# Antibody contacts on a fungal 3-oxoacyl-ACP reductase

A surface that mixes carboxylates with nonpolar side chains and exposed backbone poses a chemical problem: a binder must cover the greasy parts without stripping water from polar groups it cannot pair. This site, on 3-oxoacyl-[acyl-carrier-protein] reductase from Moniliophthora roreri, was such a surface, and the binder was an antibody Fv. All structures and binding effects described here were computed, not measured.

Target: MSESGIALVTGAGQGIGRAIAIQLARDGFDVALNDIPLNSDKLNAVCEEVKSIGRKSAMFLGDVSAEEDVKAMVEGVVKEWGELNVMVANAGIAKYAPITESTPPTLPLFYLPRR

Starting design: VH: EVQLVESGGGLVQPGGSLRLSCATSGYKFTKKTIHWVRQAPGKGLEWVASISVGKGTINYNQRFKGRFTISLDKSKRTAYLQMNSLRAEDTAVYYCASHPWFTVTYWGQGTLVTVSS VL: DIQMTQSPSSLSASVGDRVTITCRASQSIKDKEGNAVHWYQQKPGKAPKVLISYTHALGSGVPSRFSGSGSGTDFTLTISSLQPEDFATYYCQHEYNGRSTFGQGTKVEIK

The two are predicted to dock like this:
């Protein structure tokens, strides 16, 4: 069993975000999942699907419309899981600021524009 | 590090007044709500009031019939609970709490209010 | 406001047991409200600690033996394998538009 690292996907409860989260799990990532509280049931279903693939998953419910919210979410993932290797900003409003010093300096960021 | 610290509790006679403070540190509250929750000795949790940091929207538990007033001083990052016309039944530990992000909640350690002759 | 009726009011269990605590809402809690039903643990002399937010989401630092589920009027907290540190009082909470109601609590004691 290979481990690819730890990924965080925003807007992960449905649509493209869900699909990305599931594919990251199939690729061997443990996947942290973010969505707004309105989508808590949908996000829980994705969380259970990632676990059924055999990977670790957890929910980080919150609105990520502000830079401080993104920083807090990333810090929370790092605190709980020890690192963060990939971040997919699927929410369309999480315009990304620099990763905090508590994350690896080479953390890849994938920003998905929304139309 | 996020902290919520209550102060202002103490012994007060029935009919008296007391103002509780909830000082916050280590965290910017944007579009978040601060709550006051109380717990009488040996009893469960009871919600008292809330104030939205952003818009200043205030909600009260109607049980207190206008005797309690919540307010916020953003510059001091402090919420207040003004309690008037206190009764013996108001004896409780008063907590402030916040639900600032990602379903994480922060609670102070509480301040005891005793209403007794 | 929606009242939360919690059951049981107390229970005794052994280490390793599966424990389920329920809350029933007086009205259906709809998905558009985000199912803002939260669960707290409180030990004597301590402030409450969040276990579960929005029905499902595990709080920071909370062991995975805790889980939450529910919809509509019925919500549950489950402890899959009770540990000595889990003996405490548990509360559910519903939050809506800045307003809040708590269940009356469930005391979990060691058998």
């Amino acid at each position: 069993m290979s481990e690819s690292g730890i990924a965080l996907v925003t807007g992960a409860g449905q649509g493209i975000g869900r699909a990305i989260a599931i594919q990251l799990a199939r690729d061997g990532f443990d996947v942290a999942l973010n969505d707004i509280p309105l989508n808590s049931d949908k996000l829980n279903a994705v969380c259970e699907e990632v676990k059924s693939i055999g990977r670790k998953s957890a929910m980080f419910l919150g609105d990520v419309s502000a830079e401080e919210d993104v920083k807090a979410m990333v810090e929370g993932v790092v605190k709980e899981w020890g690192e963060l290797n990939v971040m997919v900003a699927n929410a369309g409003i999480a315009k990304y600021a620099p990763i905090t010093e508590s994350t690896p300096p080479t953390l890849p960021l994938f920003y998905l524009p929304r139309r | 590090e996020v902290q919520l610290v209550e102060s202002g509790g103490g012994l007060v006679q029935p009919g008296g007044s007391l103002r509780l403070s909830c000082a916050t540190s280590g965290y910017k509250f944007t579009k978040k709500t601060i709550h006051w929750v109380r717990q009488a000795p040996g009893k469960g949790l009871e919600w008292v009031a809330s104030i939205s940091v952003g818009k200043g929207t205030i909600n009260y538990n109607q049980r207190f019939k206008g005797r309690f007033t919540i307010s916020l001083d953003k510059s001091k990052r402090t919420a207040y609970l003004q309690m008037n016309s206190l009764r013996a039944e108001d004896t409780a530990v008063y907590y402030c709490a916040s639900h600032p992000w990602f379903t994480v909640t922060y609670w102070g350690q509480g301040t005891l209010v005793t209403v007794s002759s | 406001d929606i009242q939360m009726t919690q059951s049981p009011s107390s229970l005794s269990a052994s280490v390793g047991d599966r424990v389920t605590i329920t809350c029933r809402a007086s009205q259906s809690i709809k998905d558009k409200e985000g199912n803002a039903v939260h669960w707290y643990q409180q030990k004597p002399g301590k402030a409450p600690k969040v276990l579960i937010s929005y029905t499902h989401a595990l709080g920071s630092g909370v062991p995975s033996r805790f889980s939450g589920s529910g919809s509509g009027t019925d919500f549950t907290l489950t402890i899959s394998s009770l540990q000595p540190e889990d003996f405490a009082t548990y509360y559910c909470q519903h939050e809506y538009n800045g307003r809040s109601t708590f269940g009356q609590g469930t005391k979990v004691e060691i058998k």

HC and LC mark the binder's heavy and light chains, and residues without either label belong to the target. Numbering is sequential along each chain and follows no antibody scheme.

## HC position 103 and the CDR-L2 loop

Round 1 changed HC threonine 103 to leucine and LC alanine 57 to histidine. The threonine had grazed Leu61, and the alanine had rested against Met59. The variant was predicted to be far less able to bind the target. It had no reliable pose, so neither new contacts nor a cause could be assigned.

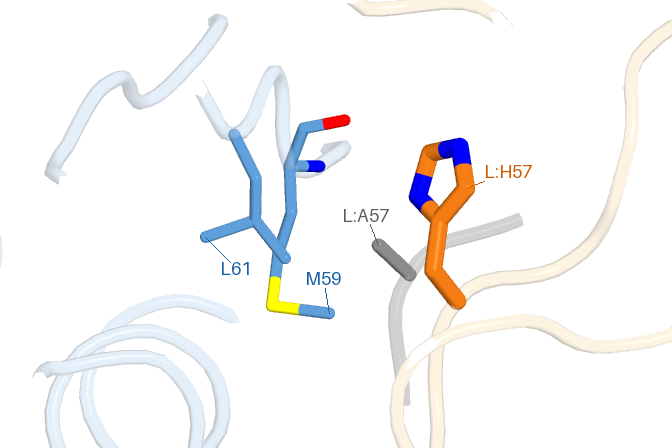
LC alanine 57 to histidine near Met59 and Leu61, with the old side chain gray, the new one orange and target residues blue. Throughout, dashed lines are the polar contacts of just the one model drawn; the text goes by what most predictions agree on, which may be fewer bonds.

Round 2 changed LC tyrosine 54 to tryptophan and LC serine 60 to threonine. The tyrosine had lain against Pro37 and Leu61, with a backbone hydrogen bond to Ser40, while the serine had hydrogen-bonded to Glu80. Carrying both, the binder formed a predicted interaction that roughly matched that of the running best. LC Trp54 kept the tyrosine's contacts, and LC Thr60 leaned on Lys79 in place of bonding to Glu80. Either aromatic ring seemed to suit the proline and leucine. The starting design was retained.

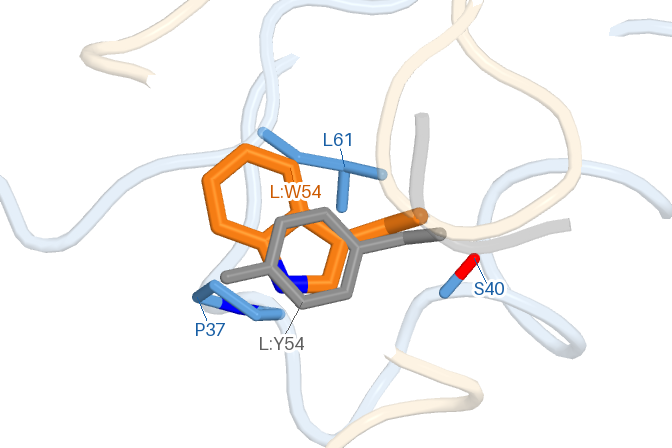
LC tyrosine 54 to tryptophan, with Pro37, Ser40 and Leu61.

Round 3 paired LC tyrosine 54 to tryptophan with HC lysine 32 to serine. The tyrosine had covered Pro37 and Leu61, and the lysine had only brushed Asp69. Engagement with the target was predicted to be impaired, and the pair was dropped. The tryptophan again kept its contacts, but HC Ser32 made no lasting one, and LC Ala57 left Met59. Removing a positive charge near Asp69 may have been costly, although HC Lys28 and HC Lys31 gained salt bridges to Glu68 and Asp69, respectively.

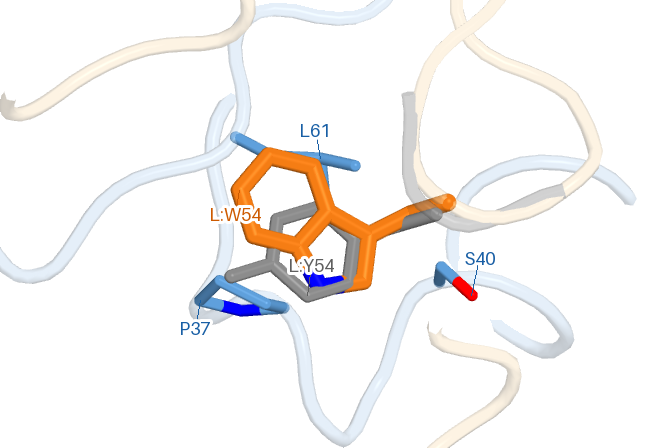
LC tyrosine 54 to tryptophan beside Pro37, Ser40 and Leu61.

Round 4 combined HC threonine 103 to arginine with LC tyrosine 54 to tryptophan, replacing the light touch on Leu61 and the ring over Pro37 and Leu61. When these were introduced, predicted binding improved, and both were carried forward. HC Arg103 lay along Met59 and Phe60 and formed a salt bridge with Glu80, while the tryptophan's contacts matched the tyrosine's. Arginine's hydrocarbon stem and charged tip plausibly suited this mixed patch, though the substitution was not tested alone.

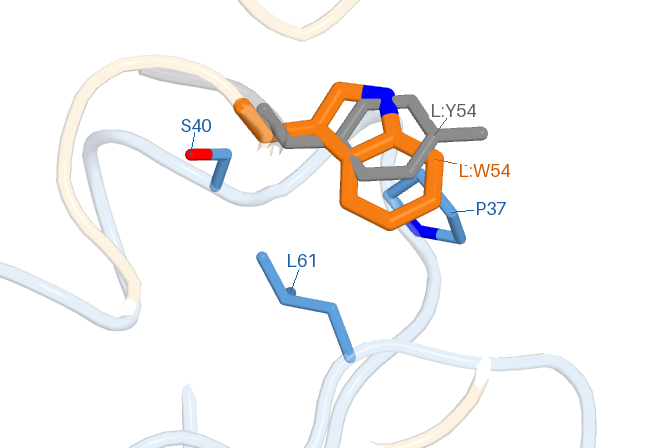
LC tyrosine 54 to tryptophan, shown against Pro37, Ser40 and Leu61.

Round 5 changed HC tyrosine 27 to aspartate and HC arginine 103 to glycine. The tyrosine had made no stable contact, whereas the arginine had spanned Met59, Phe60 and Glu80. In this variant, predicted recognition was far poorer than in the running best, which was kept. HC Gly103 lost those contacts, and HC Asp27 sat at the edge of Glu68. The missing arginine was the likelier cause, though the neighboring negative charges may have contributed.

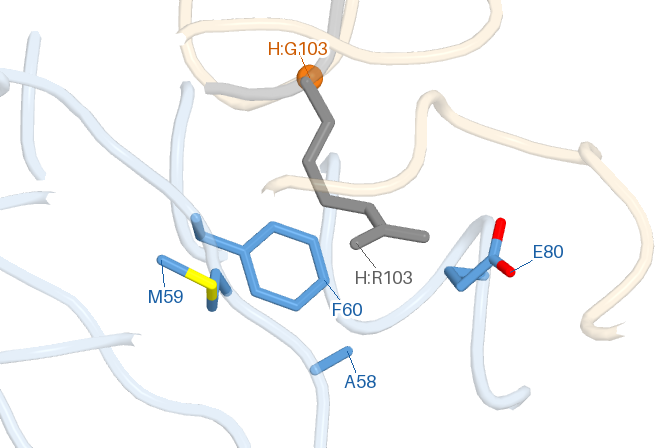
HC arginine 103 to glycine, with Met59, Phe60 and Glu80.

## HC position 101 and the light-chain contacts

Round 6 changed only HC tryptophan 101 to lysine. The tryptophan had rested on Asp69. The variant was predicted to be better able to bind, and it became the running best. HC Lys101 lay against Gly62, hydrogen-bonded to the Asp63 backbone and formed a salt bridge with Asp69. Its amine probably satisfied oxygens that the large ring had left unpaired.

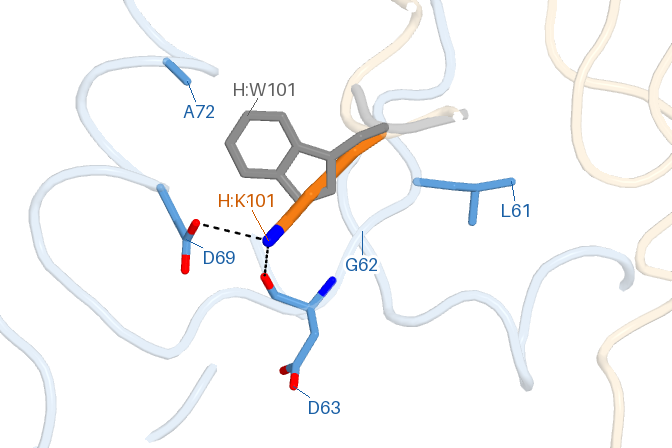
HC tryptophan 101 to lysine, with Gly62, Asp63 and Asp69.

Round 7 changed HC lysine 101 to glycine and LC histidine 56 to tyrosine. The lysine had engaged Gly62, Asp63 and Asp69, while the histidine had hydrogen-bonded to Asp41 and Asn44 and touched Met59. With both, the modelled interaction was weaker than that of the running best, so neither was kept. HC Gly101 held no contact. LC Tyr56 covered Ser40, Asp41, Asn44 and Met59 and still bonded to Asp41, which made the lost lysine the more plausible cause.

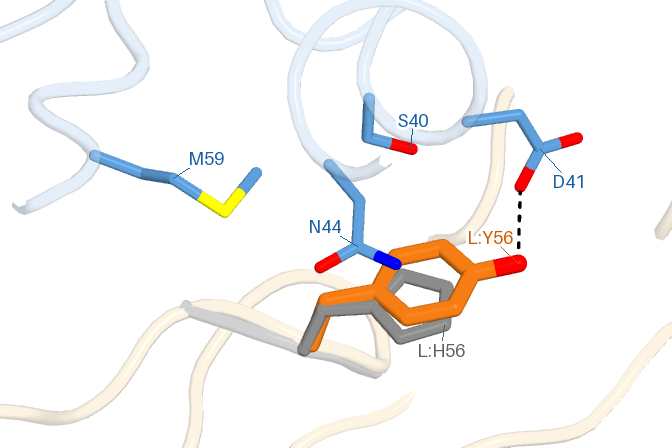
LC histidine 56 to tyrosine, with Ser40, Asp41, Asn44 and Met59.

Round 8 changed LC glycine 34 to serine and LC tryptophan 54 to threonine. The glycine had skimmed Pro37, Leu38 and Ser40, and the tryptophan had covered Pro37, Ser40 and Leu61. Engagement was expected to be impaired, and the running best stood. LC Ser34 met Pro37, and LC Thr54 kept all of the tryptophan's partners, so those contacts did not explain the decline. A smaller buried surface may have mattered, as may the approach of LC Asp31 to the like-charged Asp41.

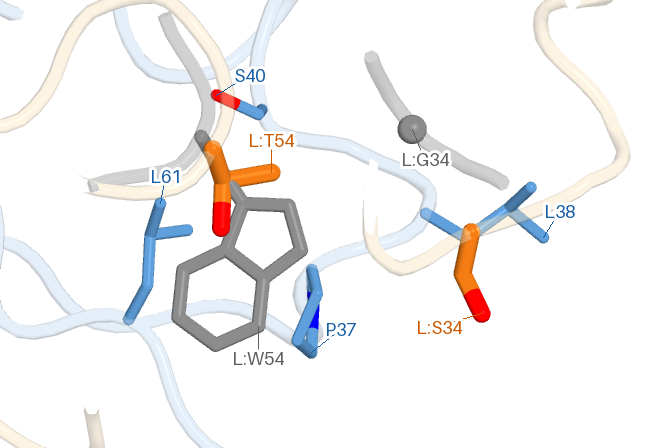
LC tryptophan 54 to threonine and LC glycine 34 to serine, with Pro37, Leu38, Ser40 and Leu61.

## CDR-H1 beside Glu68

Round 9 changed HC lysine 31 to glutamate, at a position that had only grazed Glu68. When it was introduced, predicted binding held about steady. HC Glu31 made no persistent contact and was probably too exposed for the charge reversal to matter. The lysine stayed.

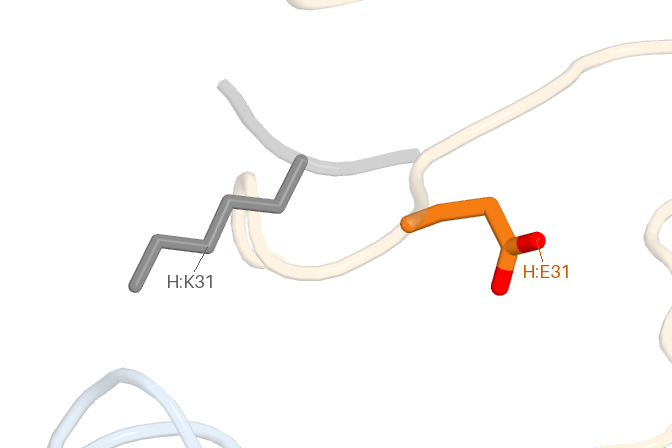
HC lysine 31 to glutamate, with the old binder laid onto the new pose and no target residue close enough to be drawn.

Round 10 changed HC lysine 28 to arginine. This lysine had also been in marginal contact with Glu68. Predicted recognition was about equal to that of the running best. HC Arg28 offered the same charge and the same faint contact, which likely explained the similarity, and it was not adopted.

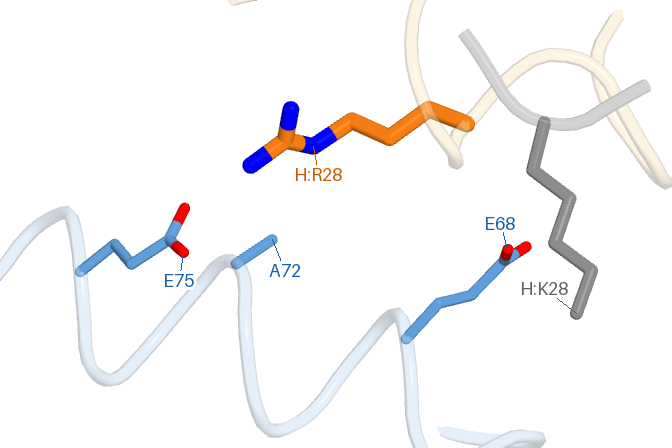
HC lysine 28 to arginine, with Glu68, Ala72 and Glu75.

## CDR-H3 and its neighbors

Round 11 changed HC lysine 101 to phenylalanine and HC arginine 103 to threonine. The old residues had formed salt bridges with Asp69 and Glu80, respectively. The variant was predicted to be far less able to bind and was set aside. HC Phe101 merely rested on Asp69, and HC Thr103 scarcely reached Met59. Leaving both carboxylates without their charged partners was the probable reason.

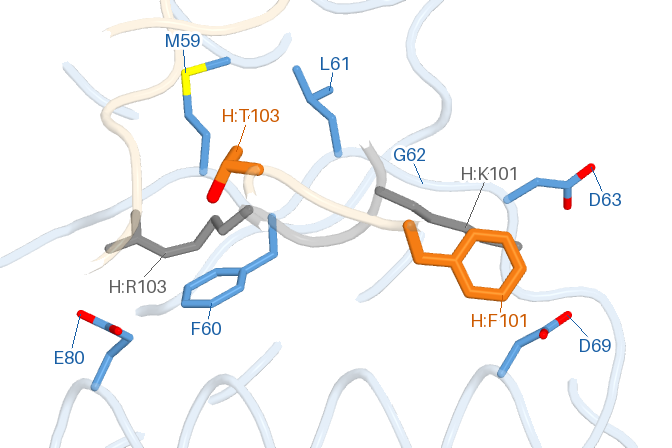
HC lysine 101 to phenylalanine and HC arginine 103 to threonine, with Met59, Phe60, Asp63, Asp69 and Glu80.

Round 12 changed HC arginine 103 to tyrosine and LC serine 60 to alanine. The arginine had engaged Met59, Phe60 and Glu80, and the serine had by then only skirted Glu80. Carrying these, the binder had a much weaker predicted interaction, and both were discarded. LC Ala60 stayed marginal. HC Tyr103 lay on Phe60 and Gly76 and bonded to the Gly76 backbone, but could not replace the salt bridge. HC Lys101 and HC Phe102 also lost their hydrogen bonds to the Asp63 and Leu61 backbones, suggesting that the loop had been unsettled.

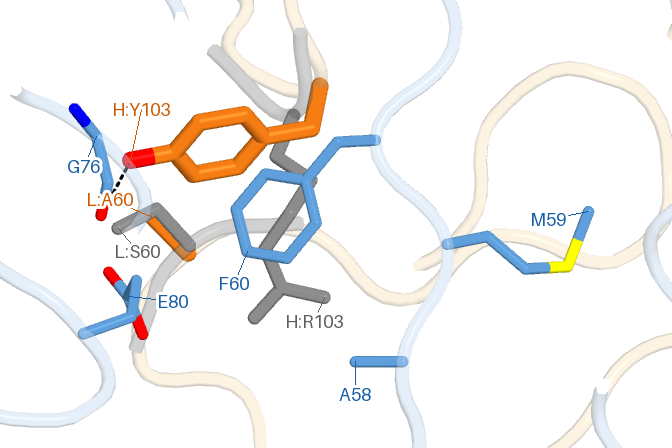
HC arginine 103 to tyrosine and LC serine 60 to alanine, with Met59, Phe60, Gly76 and Glu80.

Round 13 changed HC phenylalanine 102 to tyrosine and LC glutamate 33 to glutamine. The phenylalanine had nestled among Phe60, Leu61, Gly62, Val64, Asp69, Ala72 and Met73, with a backbone-to-backbone hydrogen bond to Leu61. The glutamate had brushed Leu38. Engagement was predicted to be impaired, and the running best was unchanged. Both new residues kept those contacts, but HC Tyr102 gained a hydrogen bond to the Asp63 backbone while HC Lys101 lost its own. The hydroxyl may have competed with the lysine, or been costly to bury in a largely nonpolar pocket.

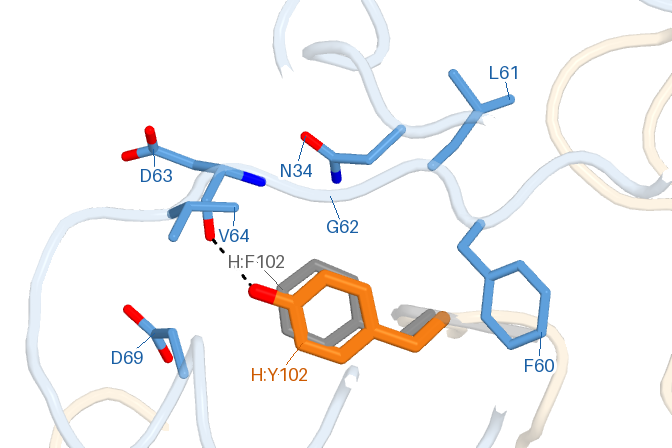
HC phenylalanine 102 to tyrosine, with Phe60, Leu61, Asp63, Val64 and Asp69.

Round 14 changed HC lysine 101 to asparagine and LC glutamate 33 to tryptophan. The lysine had engaged Gly62, Asp63 and Asp69, and the glutamate had lain at the fringe of Leu38. With these introduced, computed binding declined, so neither was taken up. LC Trp33 remained peripheral, and HC Asn101 made no lasting contact. A short, neutral amide apparently lacked the reach and charge of lysine.

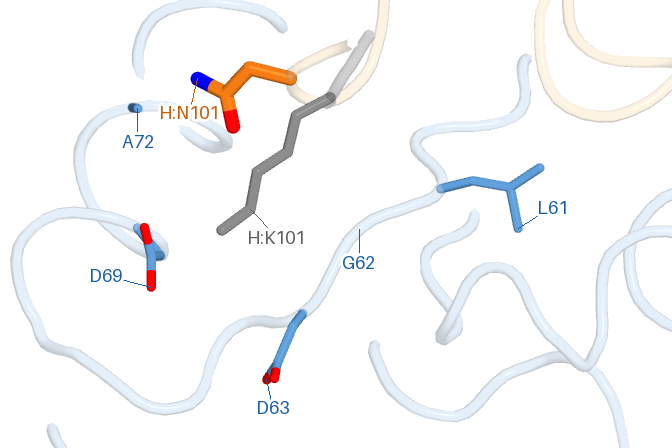
HC lysine 101 to asparagine, with Gly62, Asp63 and Asp69.

## CDR-L2 beside Asp41 and Asn44

Round 15 changed LC tryptophan 54 to tyrosine and LC histidine 56 to tryptophan. The old tryptophan had covered Pro37, Ser40 and Leu61, and the histidine had bonded to Asp41 and Asn44 and touched Met59. Predicted recognition improved over the running best, and both substitutions were kept. LC Tyr54 sat on Pro37 and Leu61, while LC Trp56 spread over Ser40, Asp41 and Asn44. The histidine's hydrogen bonds disappeared, as did one from LC Asn35 to Asp41. Broader packing on this helix may have outweighed them, though neither substitution was tested alone.

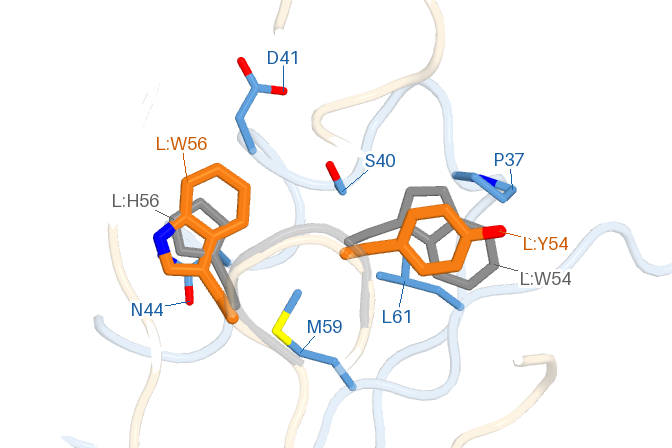
LC histidine 56 to tryptophan and LC tryptophan 54 to tyrosine, with Pro37, Ser40, Asp41, Asn44 and Leu61.

## The interface as a whole

The round 15 design was the best overall, with a confidently modelled interface and far better predicted binding than the start. It differed from the start at HC Lys101, HC Arg103 and LC Trp56, since LC position 54 had returned to tyrosine.

Final design: VH: EVQLVESGGGLVQPGGSLRLSCATSGYKFTKKTIHWVRQAPGKGLEWVASISVGKGTINYNQRFKGRFTISLDKSKRTAYLQMNSLRAEDTAVYYCASHPKFRVTYWGQGTLVTVSS VL: DIQMTQSPSSLSASVGDRVTITCRASQSIKDKEGNAVHWYQQKPGKAPKVLISYTWALGSGVPSRFSGSGSGTDFTLTISSLQPEDFATYYCQHEYNGRSTFGQGTKVEIK

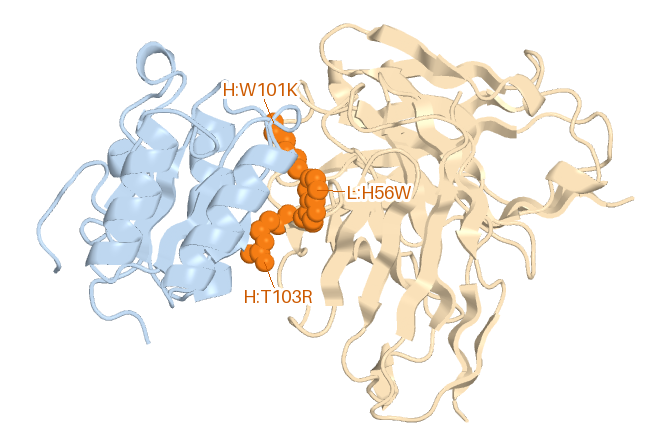
The whole final complex, with the target pale blue, the binder pale orange and side chains that differ from the start as orange spheres.

The predictions favored a CDR-H3 with a nonpolar ring between two long, positive side chains. HC Phe102 filled the pocket lined by Phe60, Val64, Ala72 and Met73, HC Lys101 paired with Asp69 and the Asp63 backbone, and HC Arg103 crossed Met59 and Phe60 to reach Glu80. On the light chain, they favored an aromatic ring at position 54 over Pro37 and Leu61 and, alongside tyrosine there, tryptophan at position 56. HC positions 28 and 31 tolerated the substitutions tried, although their lysines contacted Glu68 and Ser65 in the final model.

The models argued against neutral residues at HC positions 101 and 103, whether small or aromatic. On evidence from paired substitutions only, they also disfavored a hydroxyl on the HC 102 ring, a small residue at LC 54 and the loss of HC Lys32.